# Tuning a minibinder against a deazaflavin-dependent oxidoreductase

Our target is a deazaflavin-dependent oxidoreductase of the nitroreductase family, from Actinomycetes.

Target sequence: MTDPRTMNTQMAARILGSPADPVPEAGYALRVVRTRGRRSGEPRDTPIGVTRLHDRHYLVSPDTGRDWVRNLAAAPECTVLAGGESRPCTAVPAAGEEAASVVSTYLNAVTVPWALRAFPVAPDAPVEEIAAHLGSIAVFRLEDRS

Starting binder sequence: DLDDEGLSGENMSFEEFLDSAKEFFYEYVYDNFPPEEREEPISEFKKAVKSGNFEKILELFLFLINQ

Co-folded model of the target and the binder:
Amino acid sequence: MTDPRTMNTQMAARILGSPADPVPEAGYALRVVRTRGRRSGEPRDTPIGVTRLHDRHYLVSPDTGRDWVRNLAAAPECTVLAGGESRPCTAVPAAGEEAASVVSTYLNAVTVPWALRAFPVAPDAPVEEIAAHLGSIAVFRLEDRS
Amino acid sequence: DLDDEGLSGENMSFEEFLDSAKEFFYEYVYDNFPPEEREEPISEFKKAVKSGNFEKILELFLFLINQ
């Protein structure tokens, strides 16, 4: 078990095998997001934090080059999985004040130092400053698909 | 089958998962972090393992390989 794909498979299995607590408002929780691989068309399961703000759920990444980010950009249909639950979604790019507020929420909920350092803004940055950096940060709103 | 290693790429006991996760975490940090930045993630991972905080272990992995 020495490569990221195998490790993601094992982490996904652990997330799916455990009861899922609701995502806390202004916080995040671990989920598995199933995307369609943009080249292969095959399903790809990735453990990702899902952020909740004002009863909406979001995905956040400071690295738009991640495979799961690029997969969603090419094919926004995805499935959010946790425990025995399966939630078909469409990942809609968020922008402006909405996206900046989600990034602020994410940064203030995360306590892992290297995760925070991956962002071009500090957790206490004003929303206007965060909005100026959204070209390098992916934010998706998860919309129920059926 | 007596040739059972106790591991496959897909189904592991919790202890086997944890052992493989430790090996992967240390190797990944060694390969991907500059030397001066390695102690922090290794220390955080060791604390999570020692406390038995499985959710924290998964969180540290998420931020290591998927964020």

Every structure and binding outcome here comes from prediction, and none has been measured.

## 1. F24L and E59K

We begin with two substitutions. Phe24, in the binder's first helix, rests against the target's Thr2, Asp3, Pro4 and Met7. Glu59, in helix 3, hydrogen-bonds to target Tyr28 and touches Val112.

The predicted verdict: strongly destabilizing for binding. Leucine keeps only target Pro4 and Met7, while lysine lies against Tyr28 and Leu30 without the hydrogen bond. Either loss could matter. The starting sequence remains our working design.

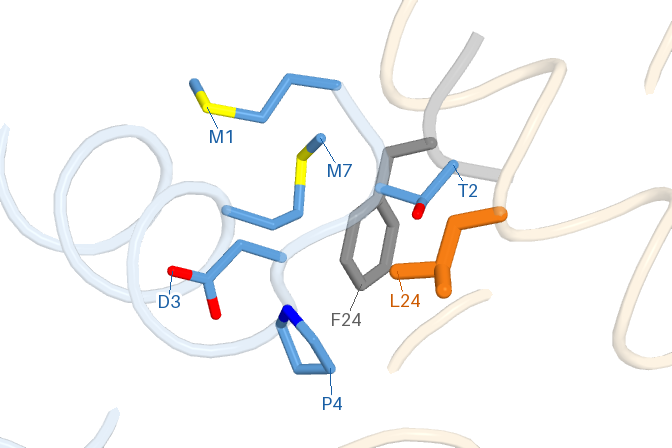
F24L beside target Thr2, Asp3, Pro4 and Met7, with the old side chain in gray, the new one in orange and target residues in blue. Each close-up shows one of several predicted models, with close polar atoms joined by dashes; the discussion ignores those that don't recur across predictions.

## 2. E59Y and Q67V

Binder Glu59, the partner of target Tyr28, now changes along with Gln67. That terminal residue hydrogen-bonds to target Ser61, Tyr106 and Ala115 and touches Pro62.

Consider the prediction for this pair: much worse binding. Tyrosine meets target Tyr28 and Leu30 with no hydrogen bond. Valine keeps Pro62 but trades the glutamine's bonds for a backbone bond to target Arg66. Lost polar contacts at either position may be responsible.

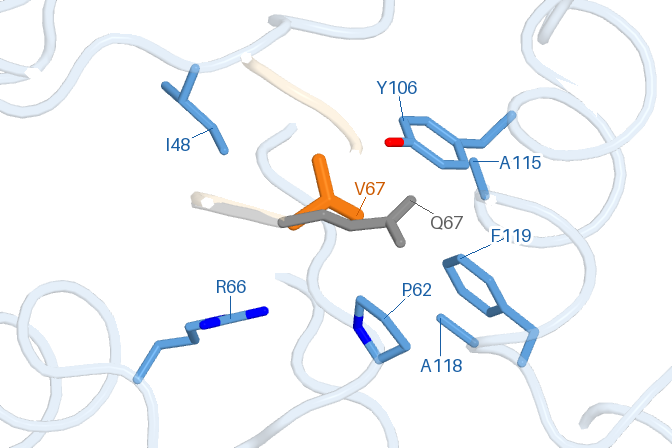
Q67V among target Pro62, Arg66, Tyr106 and Ala115.

## 3. E44A

Glu44, in binder helix 2, leans against target Trp114.

The predicted grip of the E44A variant loosens. Alanine still touches the tryptophan, so the contacts offer no clear explanation, though a longer side chain may cover the ring better.

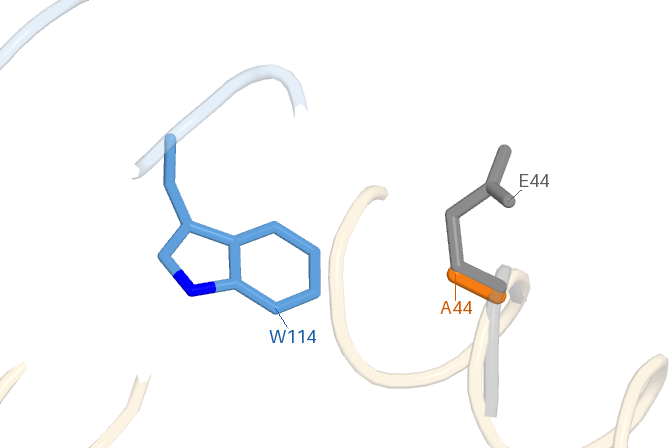
E44A next to target Trp114.

## 4. E40W and N66F

Binder Glu40, in helix 2, touches target Pro113 and forms a salt bridge with Arg117. Binder Asn66, ending helix 3, touches target Thr46 and hydrogen-bonds to Asn8, Pro47 and Trp68.

For this target, the variant is predicted to be a far worse binder than the working design. It cannot be placed reliably, so we have no new contacts to read. Bulky rings may be poor replacements at one or both polar sites.

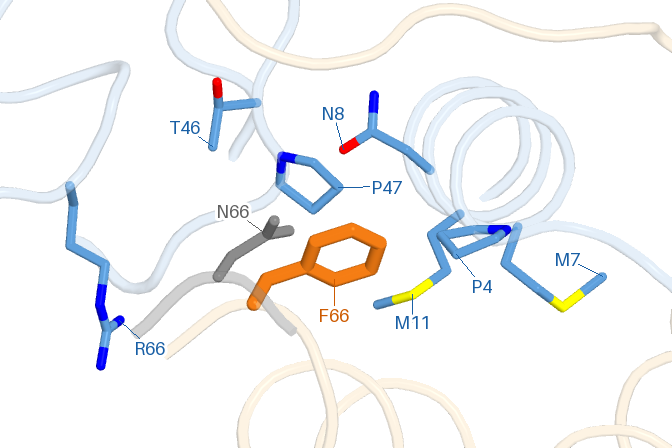
N66F with target Asn8, Met11, Thr46, Pro47 and Arg66.

## 5. M12Y and F63W

Met12, in a binder loop, makes no lasting contact with the target. Binder Phe63, in helix 3, nestles among target Tyr28, Val110, Val112 and Ala115.

Against the working design, these substitutions are predicted to leave a much poorer binder. No dependable bound arrangement emerges. Tryptophan may overfill the phenylalanine's pocket, but we cannot exclude an effect of M12Y.

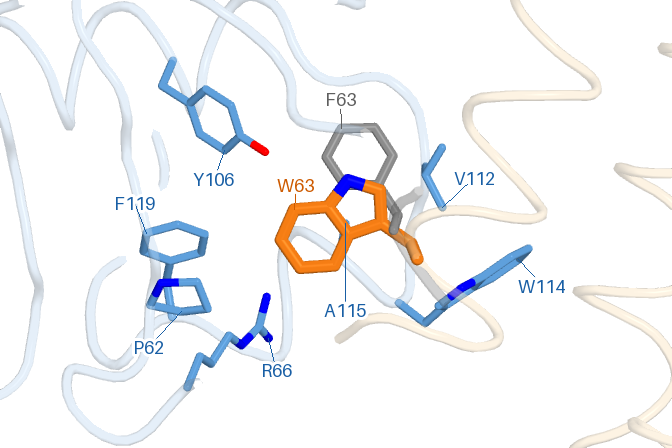
F63W with target Tyr106, Val112, Trp114 and Ala115.

## 6. P41G

Pro41 sits in binder helix 2, against target Trp114.

The computed verdict on glycine here: destabilizing for binding. It only grazes the ring, and the binder's Gln67 loses its hydrogen bonds to target Tyr106 and Ala115. Binder Asp3 gains a salt bridge to target Arg39, but binder Asp4 approaches the like-charged target Asp67. Glycine probably offers too little surface and too much flexibility.

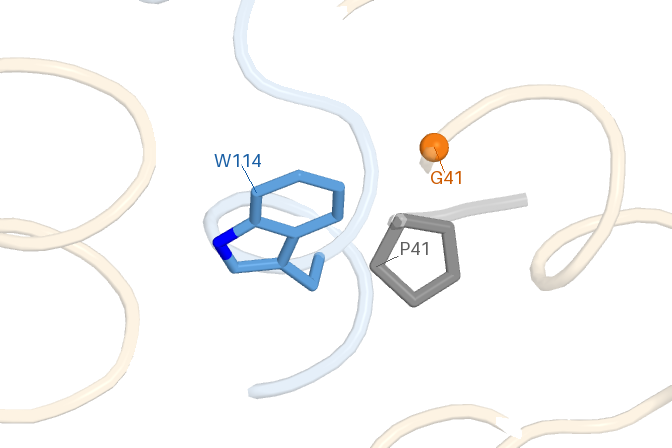
P41G next to target Trp114.

## 7. N66K

We return to binder Asn66, with its hydrogen bonds to target Asn8, Pro47 and Trp68.

Consider N66K, which is expected to leave binding about the same. Lysine gives up those bonds and lies against target Arg66, while binder Phe63 gains contact with target Tyr106 and a backbone bond to Trp114. The rearrangement may offset the losses. We keep asparagine.

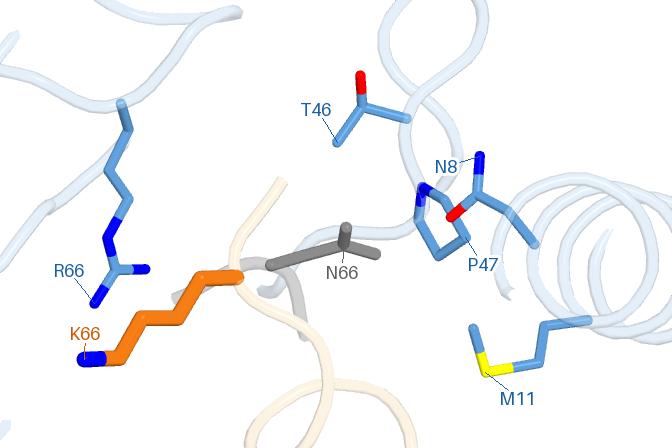
N66K with target Asn8, Thr46, Pro47 and Arg66.

## 8. E23L and F63Y

Glu23, in binder helix 1, has no consistent target partner. Binder Phe63 occupies the pocket formed by target Tyr28, Val110, Val112 and Ala115.

The modelled grip of this variant loosens. Yet tyrosine keeps those neighbours and adds target Tyr106, and binder Leu64 reaches target Trp114. The contacts don't account for the decline; burying a hydroxyl may be costly, or E23L may contribute.

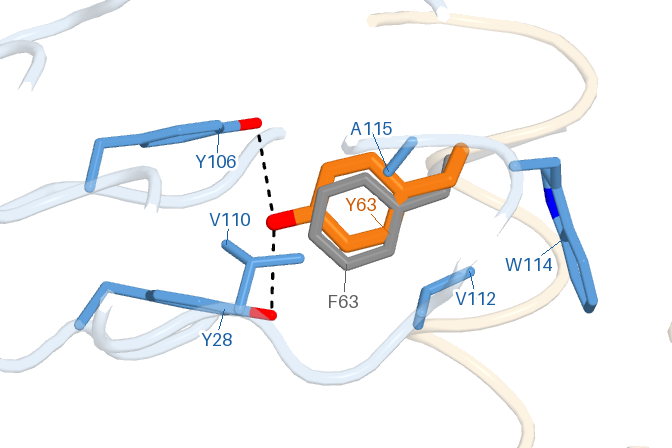
F63Y among target Tyr28, Tyr106, Val110, Val112 and Ala115.

## 9. F61W

Phe61, in binder helix 3, lies against target Met7 and Met11.

On this target, the F61W variant is predicted to be a worse binder than the working design. Tryptophan keeps both methionines and even hydrogen-bonds to target Asn8. Perhaps its bulk strains the fit, a cost that contacts alone would not reveal.

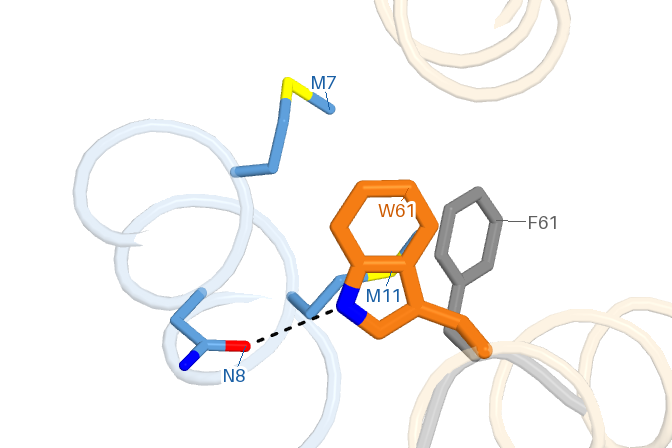
F61W beside target Met7, Asn8 and Met11.

## 10. M12N and F33I

Both positions lie in binder loops. Met12 has no stable target contact, while Phe33 touches target Trp114.

Against the working design, the pair is predicted to give a poorer binder. Neither new residue holds on to the target, although binder Phe63 gains target Tyr106 and binder Leu64 gains Trp114. Losing the aromatic contact at position 33 is a plausible cause, but it is not tested alone.

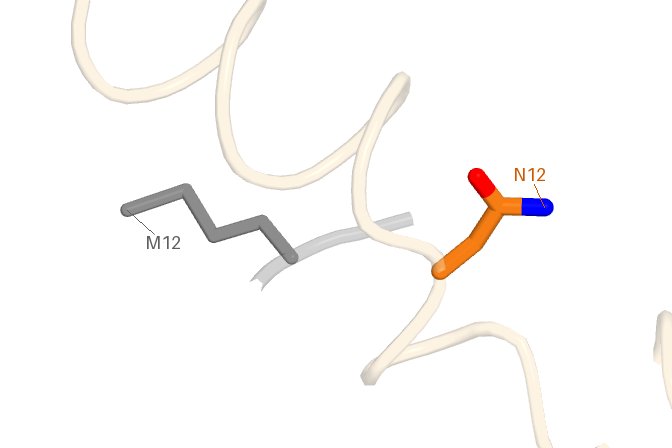
M12N, with the old binder laid onto the new pose and no target residue close enough to draw.

## 11. P41A

Binder Pro41, which touches target Trp114, now becomes alanine.

The predicted verdict: stabilizing for binding. Alanine keeps the tryptophan contact, binder Glu37 gains a salt bridge to target Arg117, and binder Glu44 reaches target Pro113. Recall the glycine variant. Alanine favors a helix more than either glycine or proline, and it still offers the ring a methyl group, which may help helix 2 settle. P41A joins the working design.

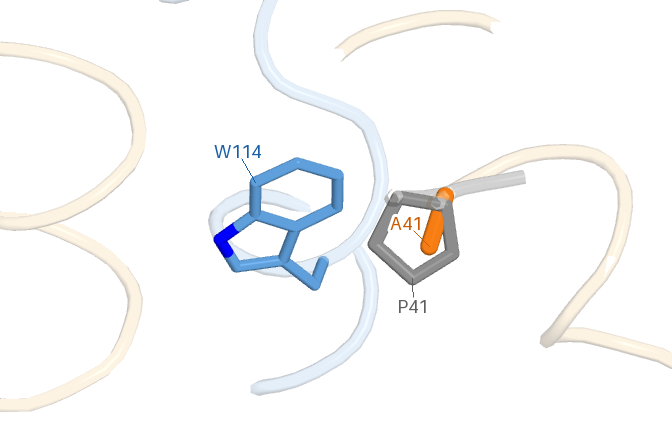
P41A next to target Trp114.

## 12. F24V and L60G

Binder Phe24 covers target Thr2, Asp3, Pro4 and Met7. Binder Leu60, in helix 3, touches target Val112 and Trp114, with a backbone hydrogen bond to the latter.

Consider these two together, and binding is predicted to worsen greatly. The complex is too uncertain to interpret. Both substitutions remove hydrophobic surface, and glycine may also weaken the helix, but we cannot divide the blame.

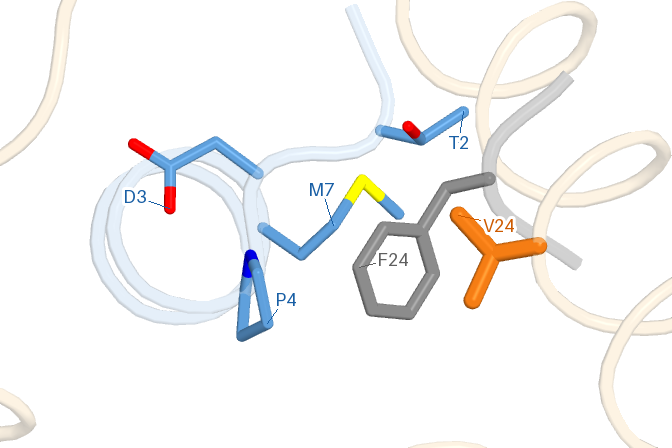
F24V with target Thr2, Asp3, Pro4 and Met7.

## 13. S20D and F61L

Ser20, in binder helix 1, just brushes target Thr2. Binder Phe61 rests on target Met7 and Met11.

The predicted grip of this variant tightens. Aspartate touches and hydrogen-bonds to target Gln10. Leucine keeps only Met11, which binder Leu62 now also reaches, and binder Phe17 and Glu23 pick up target Arg14 and Met1, respectively. The new bond may help, as may less crowding at position 61, which would fit the tryptophan result. Neither is isolated, and we carry both forward.

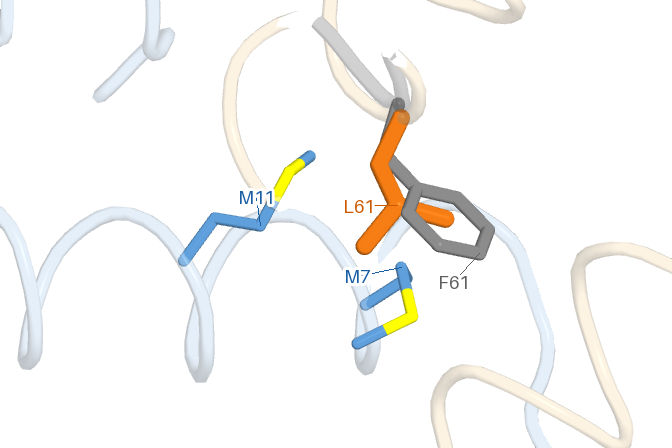
F61L beside target Met7 and Met11.

## 14. E55V

Glu55, in binder helix 3, lies just within reach of target Leu30.

For this target, the E55V variant is predicted to be about as good a binder as the working design. Valine also only skims that leucine, suggesting a peripheral position. We keep glutamate.

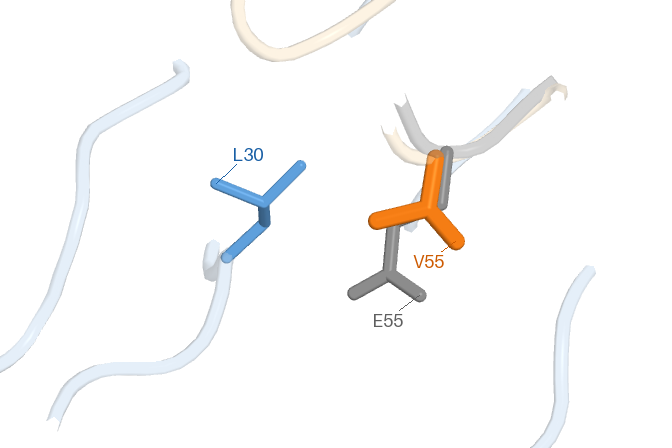
E55V near target Leu30.

## 15. N32H and L58M

Asn32, in binder helix 1, has no regular contact with the target. Binder Leu58, in helix 3, touches target Met11 and Arg14.

Against the working design, the pair is predicted to leave binding essentially unchanged. Histidine finds no steady partner, while methionine adds target Ile15 and Leu30, and binder Glu23 bonds to target Thr2. However, binder Met12 and Phe17 lose their hold on target Arg14, so gains and losses may cancel. Neither substitution is kept.

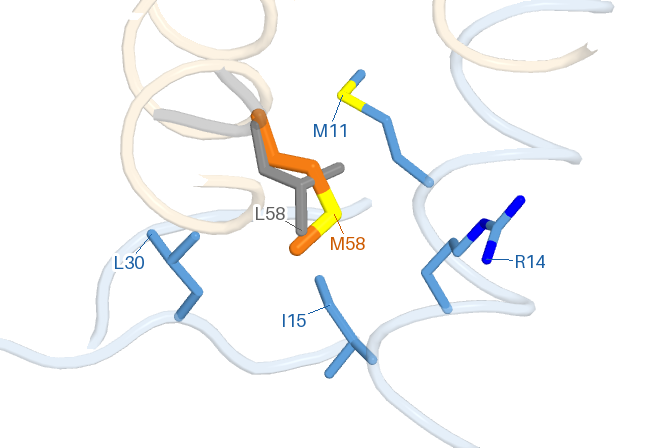
L58M among target Met11, Arg14, Ile15 and Leu30.

## 16. L58M

Now binder Leu58, the neighbour of target Met11 and Arg14, changes alone.

The computed verdict: neutral for binding. Methionine again reaches target Ile15 and Leu30 but lets go of Arg14, and binder Met12 loses target Gln10 and Arg14. This looks like another even trade, and leucine stays.

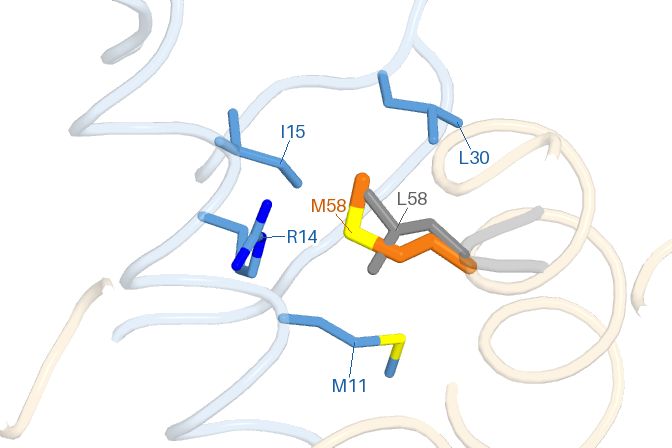
L58M with target Met11, Arg14, Ile15 and Leu30.

## 17. N66F

Here N66F comes by itself, replacing the binder asparagine that touches target Thr46 and bonds to Asn8, Pro47 and Trp68.

Taken alone, it is expected to worsen binding. The phenylalanine makes only glancing contact with target Pro47, Arg66 and Trp68, and binder Leu62 loses target Met11 and Leu30. Since lysine was tolerated in an earlier design, lost hydrogen bonds are probably not the whole story; a rigid, nonpolar ring may fit this polar site poorly.

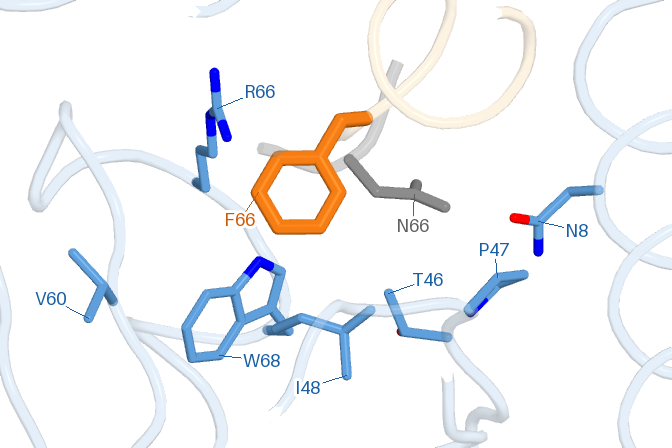
N66F among target Asn8, Thr46, Pro47, Arg66 and Trp68.

## 18. F25G and A41I

Binder Phe25, in helix 1, and Ala41, in helix 2, both touch target Trp114.

The predicted grip of this variant loosens sharply. Isoleucine keeps the tryptophan contact, but glycine does not. Binder Phe33 also loses that ring, and binder Leu60 its backbone bond to it. The cradle around the tryptophan seems disrupted, whether by the missing phenylalanine, the larger isoleucine or both. We keep neither.

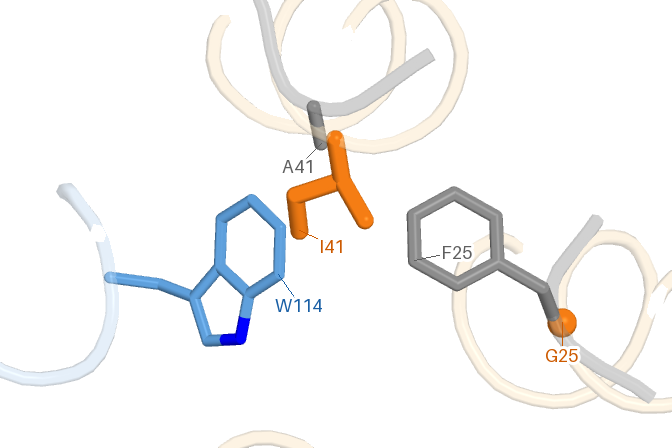
A41I and F25G around target Trp114.

## The resulting design and what the target wants

The best design carries S20D, P41A and F61L, and is predicted to bind far better than the start, with a confidently modelled interface.

Final sequence: DLDDEGLSGENMSFEEFLDDAKEFFYEYVYDNFPPEEREEAISEFKKAVKSGNFEKILELLLFLINQ

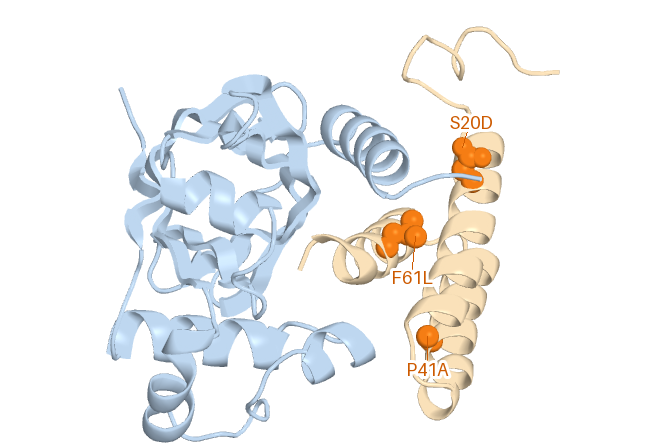
The whole final complex, with the target in pale blue, the binder in pale orange and side chains that differ from the start as orange spheres.

So what do the predictions favor? First, a snug cradle for target Trp114, built from binder Phe25, Phe33, Ala41, Glu44, Leu60 and Leu64. Single substitutions favor alanine over proline or glycine at 41, and glutamate over alanine at 44. Alongside, the binder's acidic Glu37 and Glu40 pair with target Arg117.

Second, they favor hydrophobic side chains of fitting size: phenylalanine at binder positions 24 and 63, leucine or methionine at 58, and leucine at 61, facing target Met11. The support for these choices at 24, 61 and 63 rests mostly on paired substitutions.

Third, they favor polar partners around that core: binder Asp20 for target Gln10, binder Glu59 for target Tyr28 and binder Gln67 for target Tyr106, again judged from pairs, with asparagine or lysine at binder position 66.

The predictions argue against stripping side chains from around target Trp114, putting glycine into the binder's contact helices, and placing tryptophan at 61 or phenylalanine at 66.